Researcher: The target is a PH domain-containing protein from Bifidobacterium, possibly just one domain of it: MAKRPQPAPDAIYTCDRFRNHAFGEVRLYRNRLETDITTTYLHRYKKTDVYQVSDLQGVTIKKRNVTWKRSALRSFTLPFKKAEDAQEFYNAVNSL

The starting binder is an antibody Fv: VH: QVQLQESGPGLVKPSQTLSLTCSFSGFSLSTLAMGVGWIRQPSGKGLEWLAYIYGNDFIRYNPSLKSRLTISKDTSKNQVSLKITSVTAADTAVYFCARVFYFSFAYWGQGTLVTVSS VL: DIQMTQSTSSLSASVGDRVTITCRASQRIKNRVAWYQQKPGKAVKLLIYYASNLQSGVPSRFSGSGSGTDYTLTISSLQQEDFATYFCQQGNGLPYTFGQGTKLEIK

Folding the sequences together gives this model.
């Protein structure tokens, strides 16, 4: 099985430590966020979702969760395993 | 334009509390993603991370020292303080404050020497 | 605690040389590595963050590389002002930890 491509050398944040095993590595670049997802409920399907940095506006942090809204009624949450990883993701996104 | 400056007592007797202040300019902890950390360097030895605090009051301490450390901030004065209780000769070091940046420290003060001696 | 080891404590080189300083972590650290320059009487300067990102204002002769447990700082053409002590630091786990330092002496 071929591995996903390695992160580009200019990633400013990566993390693979999440409370939900469906999340693999997330990789933050200056222009985008890549999130590796494993859909295990139906079968072992892997994909990479890409969010533009413009989609990361209004980012909030609560303990080990970082959340942003993709529209007025839709949000996305990264369920970090460690609070320090969540804090540093929050800091990195807000530095862009 | 980012600048940090440490101030401390210079000399502290064993068993007393060491109090340090970091005064900074060029950024503010009202920006909740900004943080300040403390690092020390005993003479002739390596660097040791002590603690950090962010504008949103996220705090972490070096576990080996956690019971003796207290970090706090005064956002309106652009200051961060560190207290170390029950000091011994092992706490003699140059103490640095620095702005936290991507799991690292981007801007450092010049350091202040603290000597623990009877 | 994650231990960071700089195997060379002192290194001599000439102006114009390519210099490498290596740092090894006791476990994988996901590229959460910084490199610092320390000179007597001056504030510590961040050179490289997140393994390979050049800090603003740092000359382009400095670069960082590596992955897993092995990381390298490179100075492509050594200048007189690069005489200093260099430290690596990991940010993958708390406590953050530093290498012991490598003193670079210019012949």

Which part of the target are we considering?

Modeller: A helical stretch from Ala83 to Ser95, and the nearby loop and strand from Pro9 to Arg17. The structures are computed rather than measured, as is every verdict on whether an edit strengthens, weakens or maintains binding. Binder residues are marked HC for heavy chain or LC for light chain, and numbered sequentially along each.

Researcher: What does HC N56Q do in CDR-H2?

Modeller: The start, our baseline, has no reliable placement on the target, so I cannot name partners for HC Asn56. With the longer amide, predicted binding is weaker.

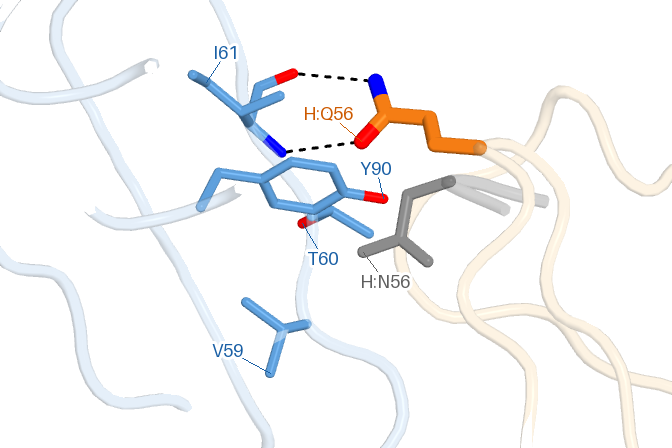
HC N56Q, with the old side chain gray, the new one orange, and target Val59, Thr60, Ile61 and Tyr90 blue. The close-ups each come from a single predicted structure, whose polar contacts are dashed; the discussion ignores those that don't recur across predictions.

Researcher: And HC F58N, trading a ring in that loop for a small amide?

Modeller: It comes out behind in the prediction. Neither version docks convincingly enough to show why.

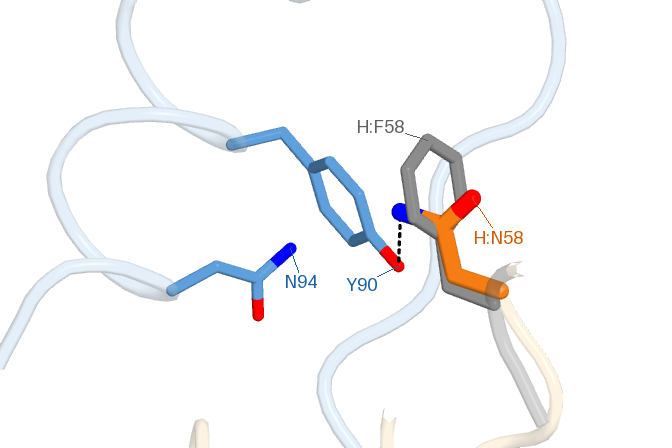
HC F58N with target Tyr90 and Asn94.

Researcher: What about adding a ring with HC N56Y?

Modeller: That is computed to be unfavorable, as glutamine is here, and the placement stays uncertain.

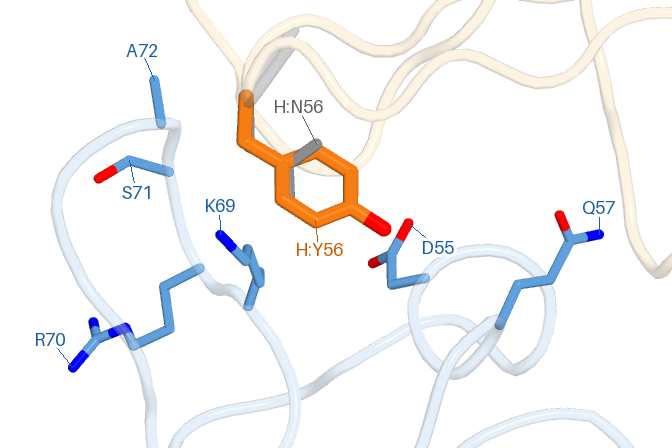
HC N56Y with target Asp55, Gln57, Lys69 and Arg70.

Researcher: HC R60H, also in CDR-H2?

Modeller: The arginine's partners are unresolved, and the modelled interaction gets weaker. Histidine is shorter and mostly neutral, so reach or charge might matter.

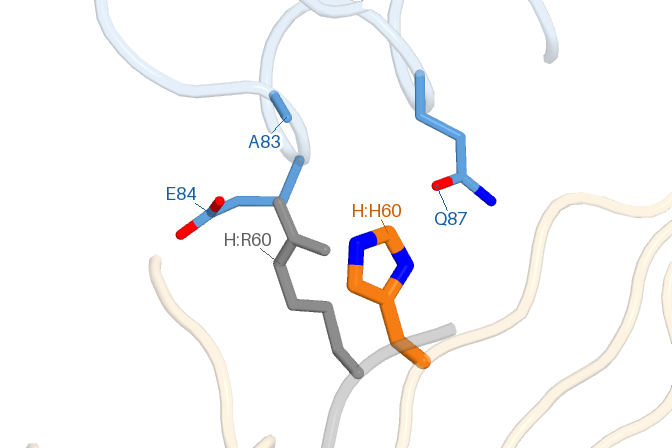
HC R60H with target Ala83, Glu84 and Gln87.

Researcher: How does HC A33L fare in CDR-H1?

Modeller: The bulkier design falls behind in the prediction, with no trustworthy contacts before or after.

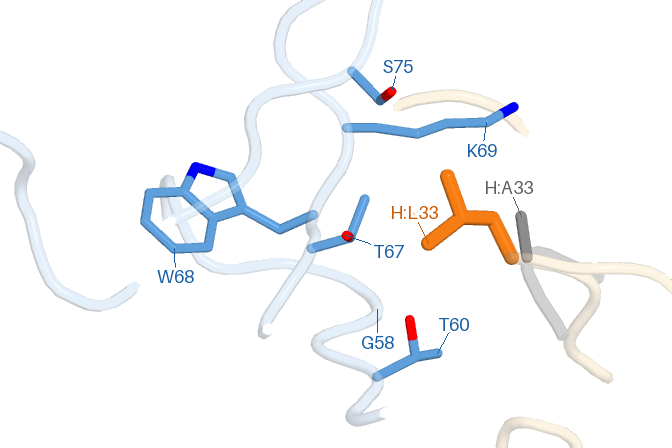
HC A33L with target Thr60, Thr67, Trp68 and Lys69.

Researcher: And LC L94H in CDR-L3?

Modeller: Replacing hydrophobic leucine with a polar ring weakens predicted binding. The docking is too uncertain to supply a reason.

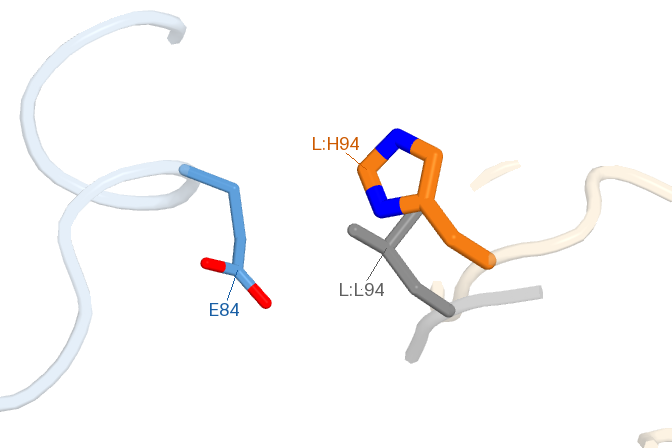
LC L94H with target Glu84.

Researcher: HC F58M keeps that position hydrophobic but makes it flexible. What happens?

Modeller: It is computed to be unfavorable, again without a settled orientation. Hydrophobicity alone may not substitute for phenylalanine.

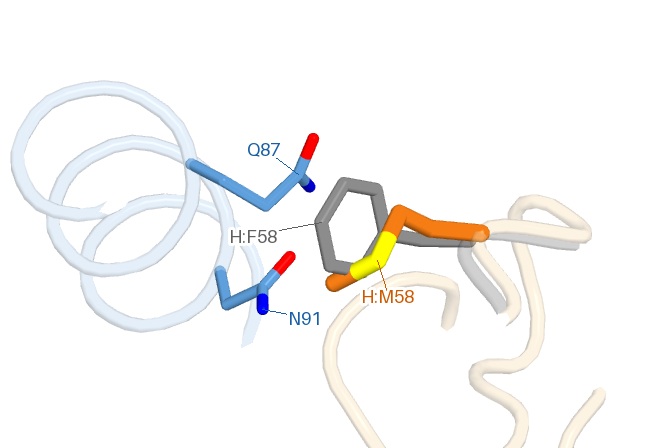
HC F58M with target Gln87 and Asn91.

Researcher: What about HC Y54L in CDR-H2?

Modeller: Without the ring and hydroxyl, the modelled interaction gets weaker. Neither residue has dependable contacts, and the start remains the baseline.

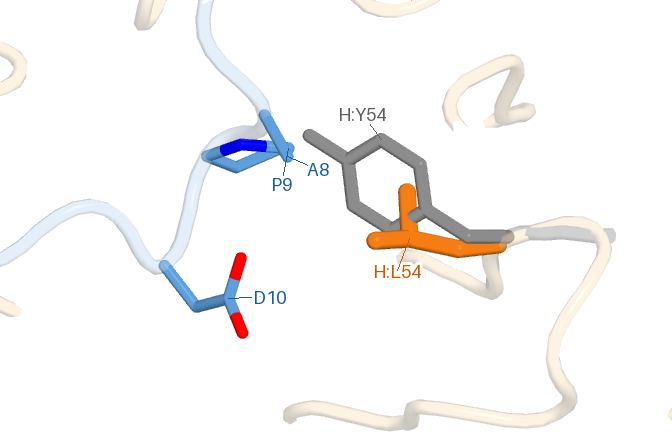
HC Y54L with target Ala8, Pro9 and Asp10.

Researcher: And LC K30N in CDR-L1?

Modeller: The lysine's contacts are likewise unknown. Predicted binding is far stronger, and this design becomes the baseline. The Fv now has a well-defined placement, yet LC Asn30 only grazes target Thr14 and Arg17. The gain may therefore come from removing a long, positive side chain near that arginine.

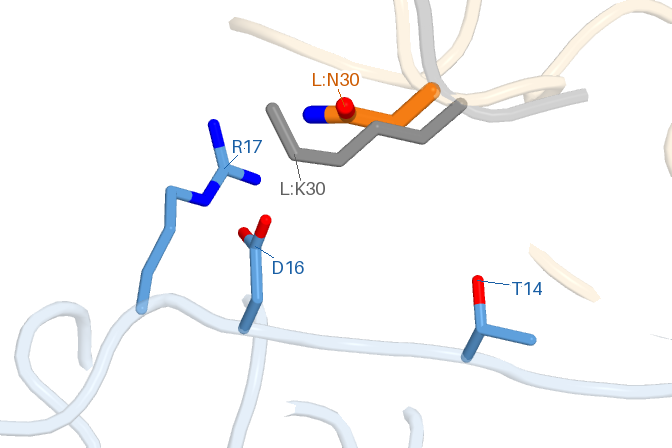
LC K30N with target Thr14, Asp16 and Arg17.

Researcher: What does HC A33L do on this baseline?

Modeller: HC Ala33 rests against target Tyr90 and Asn91 on the helix. The design comes out far behind in the prediction, and its placement becomes uncertain. Leucine probably needs more room than this spot offers.

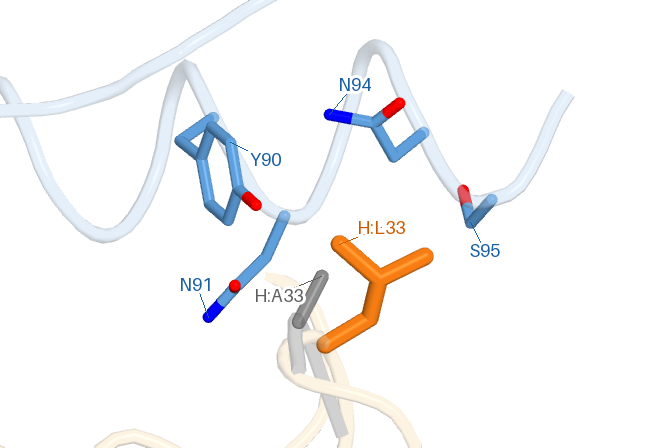
HC A33L with target Tyr90, Asn91, Asn94 and Ser95.

Researcher: And HC F58Y, adding a hydroxyl?

Modeller: HC Phe58 lies across target Ala83, Glu84 and Gln87. The edit is computed to be highly unfavorable, leaving no reliable docking. Since asparagine and methionine also lose, albeit on the earlier baseline, this patch seems to prefer a flat, nonpolar ring.

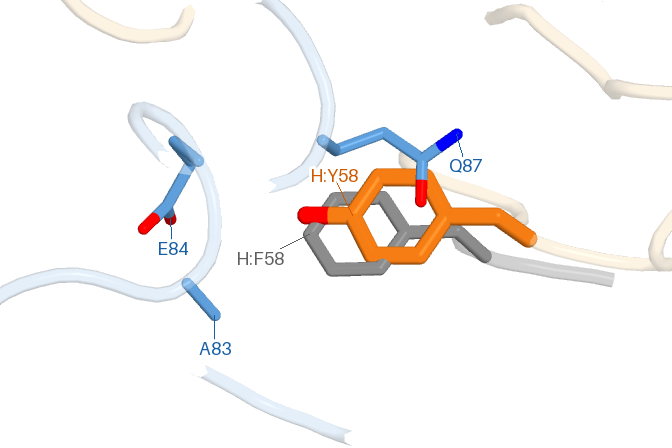
HC F58Y with target Ala83, Glu84 and Gln87.

Researcher: What about LC N53S in CDR-L2?

Modeller: LC Asn53 hydrogen-bonds to the backbone of target Ala11. With serine, the modelled interface deteriorates. It only brushes that alanine, probably being too short to bond. LC Ser52 also loses its bond to target Pro9, and LC Tyr50 its packing against target Ile12. New HC contacts with target Asn94 and Ser95 apparently do not compensate.

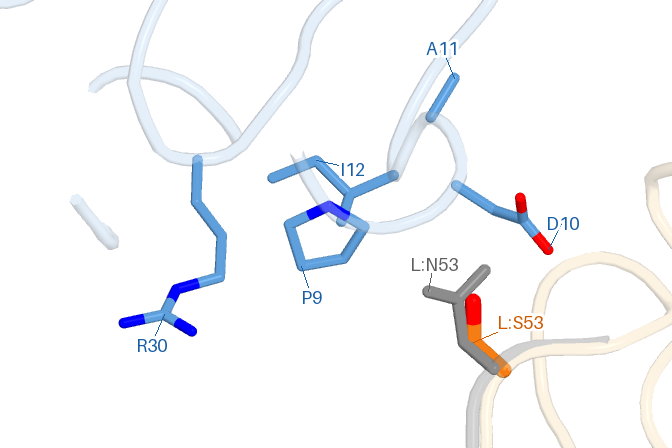
LC N53S with target Pro9, Ala11, Ile12 and Arg30.

Researcher: How does HC Y102I fare in CDR-H3?

Modeller: The tyrosine sits against target Ile12 and Ala92, between strand and helix. The modelled interface improves, and the edit joins the baseline. Isoleucine keeps both contacts, and its backbone hydrogen-bonds to target Asn91. HC Ala33 trades packing against that asparagine for a backbone bond and also touches target Asn94. LC Tyr96 gains a bond to target Glu88, while LC Asn92 loses its bonds to target Arg17. A smaller hydrophobic side chain plausibly lets the loops settle onto the helix.

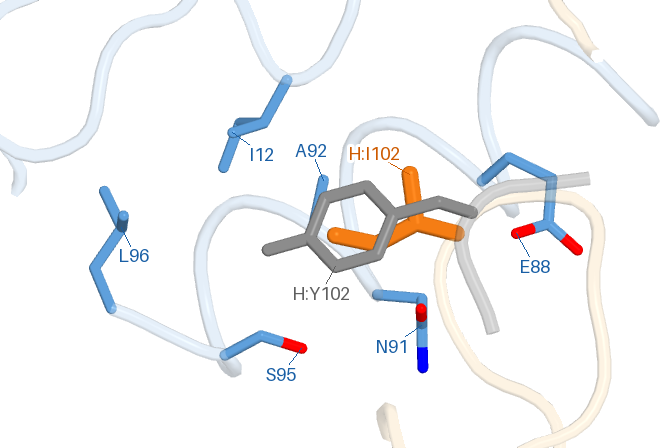
HC Y102I with target Ile12, Glu88, Asn91 and Ala92.

Researcher: And LC N30S?

Modeller: In this baseline, LC Asn30 has no lasting target contact. Predicted binding is about the same, so asparagine stays. Serine skims target Thr14, and LC Asn92 regains a bond to target Arg17. The tie fits the idea that being rid of lysine is what matters here.

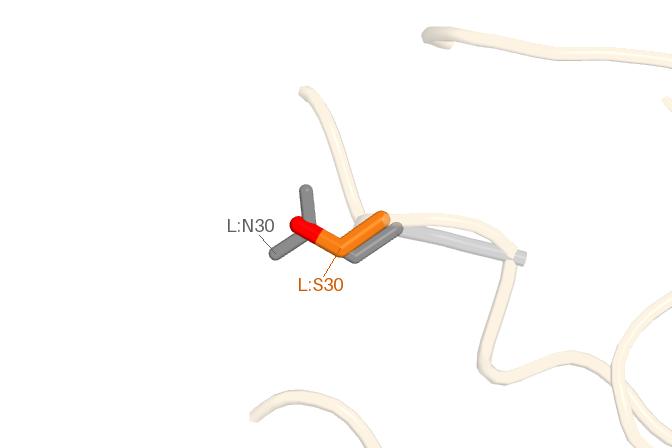
LC N30S, with no target residue close enough to draw.

Researcher: What about nearby LC R32N?

Modeller: LC Arg32 forms a salt bridge with target Asp85 and bonds to the backbone of target Thr14, but lies near the like charge of target Arg17. The modelled interaction gets weaker. Asparagine makes no persistent contact, although LC Asn30 and LC Asn92 pick up hydrogen bonds. The arginine's attractions seem to outweigh its repulsion.

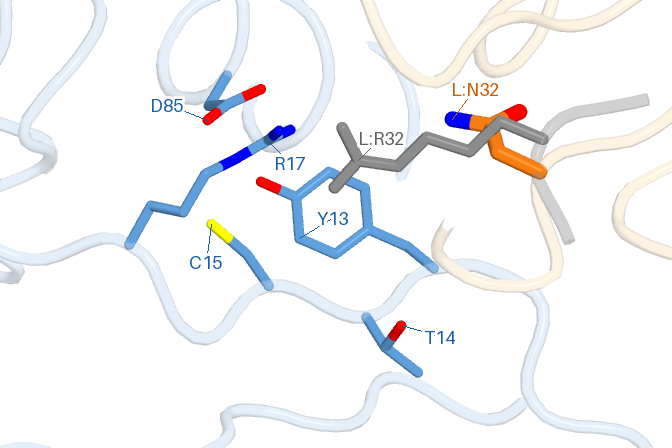
LC R32N with target Thr14, Arg17 and Asp85.

Researcher: And HC A33R?

Modeller: HC Ala33 now nestles against target Tyr90 and Asn94, its backbone bonded to target Asn91. Predicted binding is much weaker. Arginine retains only the tyrosine contact, and HC Ile102 also loses its bond to target Asn91. As with leucine, bulk probably pushes the loops off the helix.

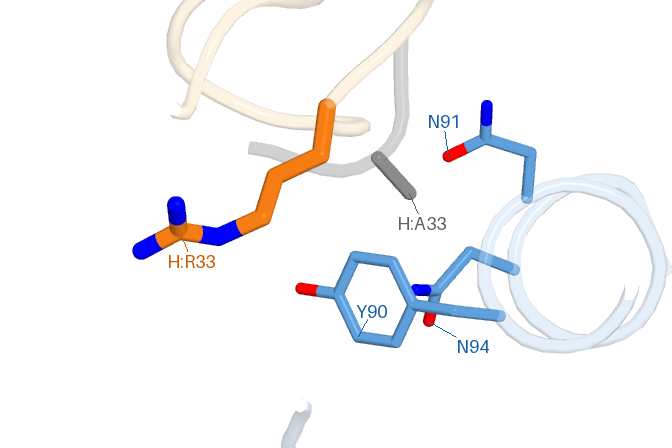
HC A33R with target Tyr90, Asn91 and Asn94.

Researcher: What does HC T31N do in CDR-H1?

Modeller: The threonine has no consistent partner on the target. This design comes out ahead in the prediction and becomes the baseline. HC Asn31 hydrogen-bonds to target Asn94, probably because its amide reaches farther than threonine's hydroxyl.

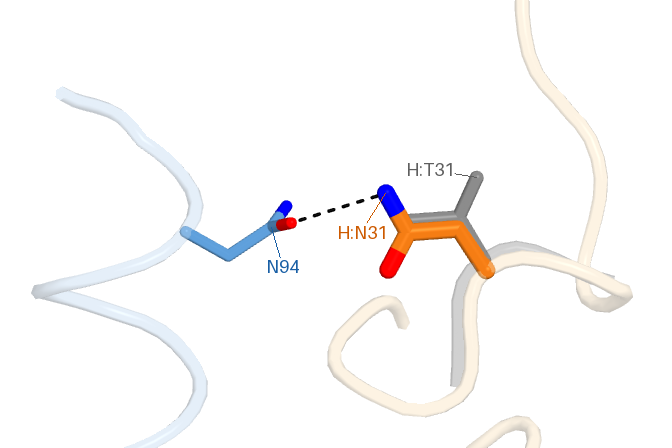
HC T31N with target Asn94.

Researcher: And LC S52W in CDR-L2?

Modeller: The serine bonds to the backbone of target Pro9. Predicted binding is essentially unchanged, so the baseline keeps serine. Tryptophan preserves that bond, adds one to the backbone of target Ala11, and lies against target Pro9 and Asp10. The contacts do not explain why this brings no gain.

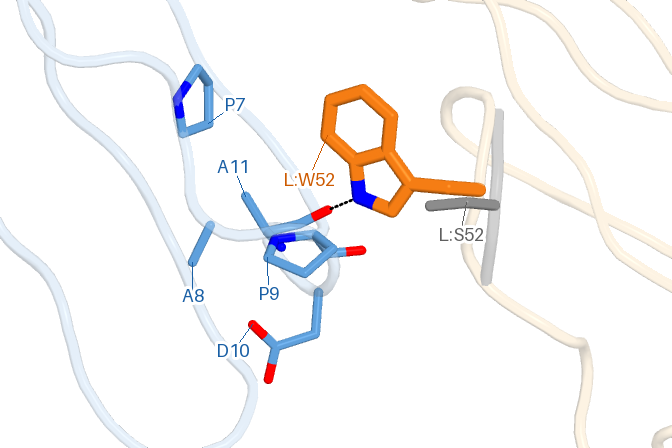
LC S52W with target Pro9, Asp10 and Ala11.

Researcher: Which design is best overall?

Modeller: The one carrying LC K30N, HC Y102I and HC T31N, with predicted binding far stronger than at the start: VH: QVQLQESGPGLVKPSQTLSLTCSFSGFSLSNLAMGVGWIRQPSGKGLEWLAYIYGNDFIRYNPSLKSRLTISKDTSKNQVSLKITSVTAADTAVYFCARVFIFSFAYWGQGTLVTVSS VL: DIQMTQSTSSLSASVGDRVTITCRASQRINNRVAWYQQKPGKAVKLLIYYASNLQSGVPSRFSGSGSGTDYTLTISSLQQEDFATYFCQQGNGLPYTFGQGTKLEIK

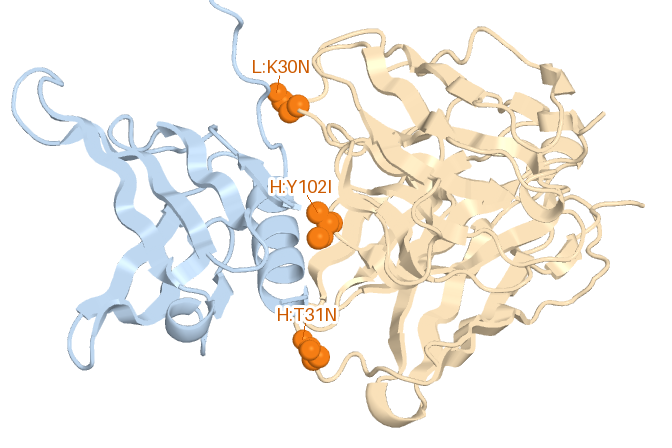
The whole complex, with the target pale blue, the binder pale orange, and side chains that differ from the start as orange spheres.

Researcher: What does this target want from a binder?

Modeller: Along the helix, the predictions favor a close fit: small alanine at HC 33, phenylalanine at HC 58, compact hydrophobic isoleucine at HC 102, and an amide at HC 31 that reaches target Asn94. In the final model, HC Tyr54 bonds to target Glu88 and HC Asn56 to target Gln87, while target Glu84 pairs with HC Arg60 and touches LC Leu94. Keeping those four is favored too, though the evidence from edits comes from an uncertainly docked baseline.

On the strand and loop side, they favor arginine at LC 32 for target Asp85, asparagine at LC 53 to reach the target backbone, and a small neutral residue at LC 30. They argue against lysine at LC 30, bulk at HC 33, a hydroxyl on the HC 58 ring, and shortening the side chains at LC 32 or LC 53.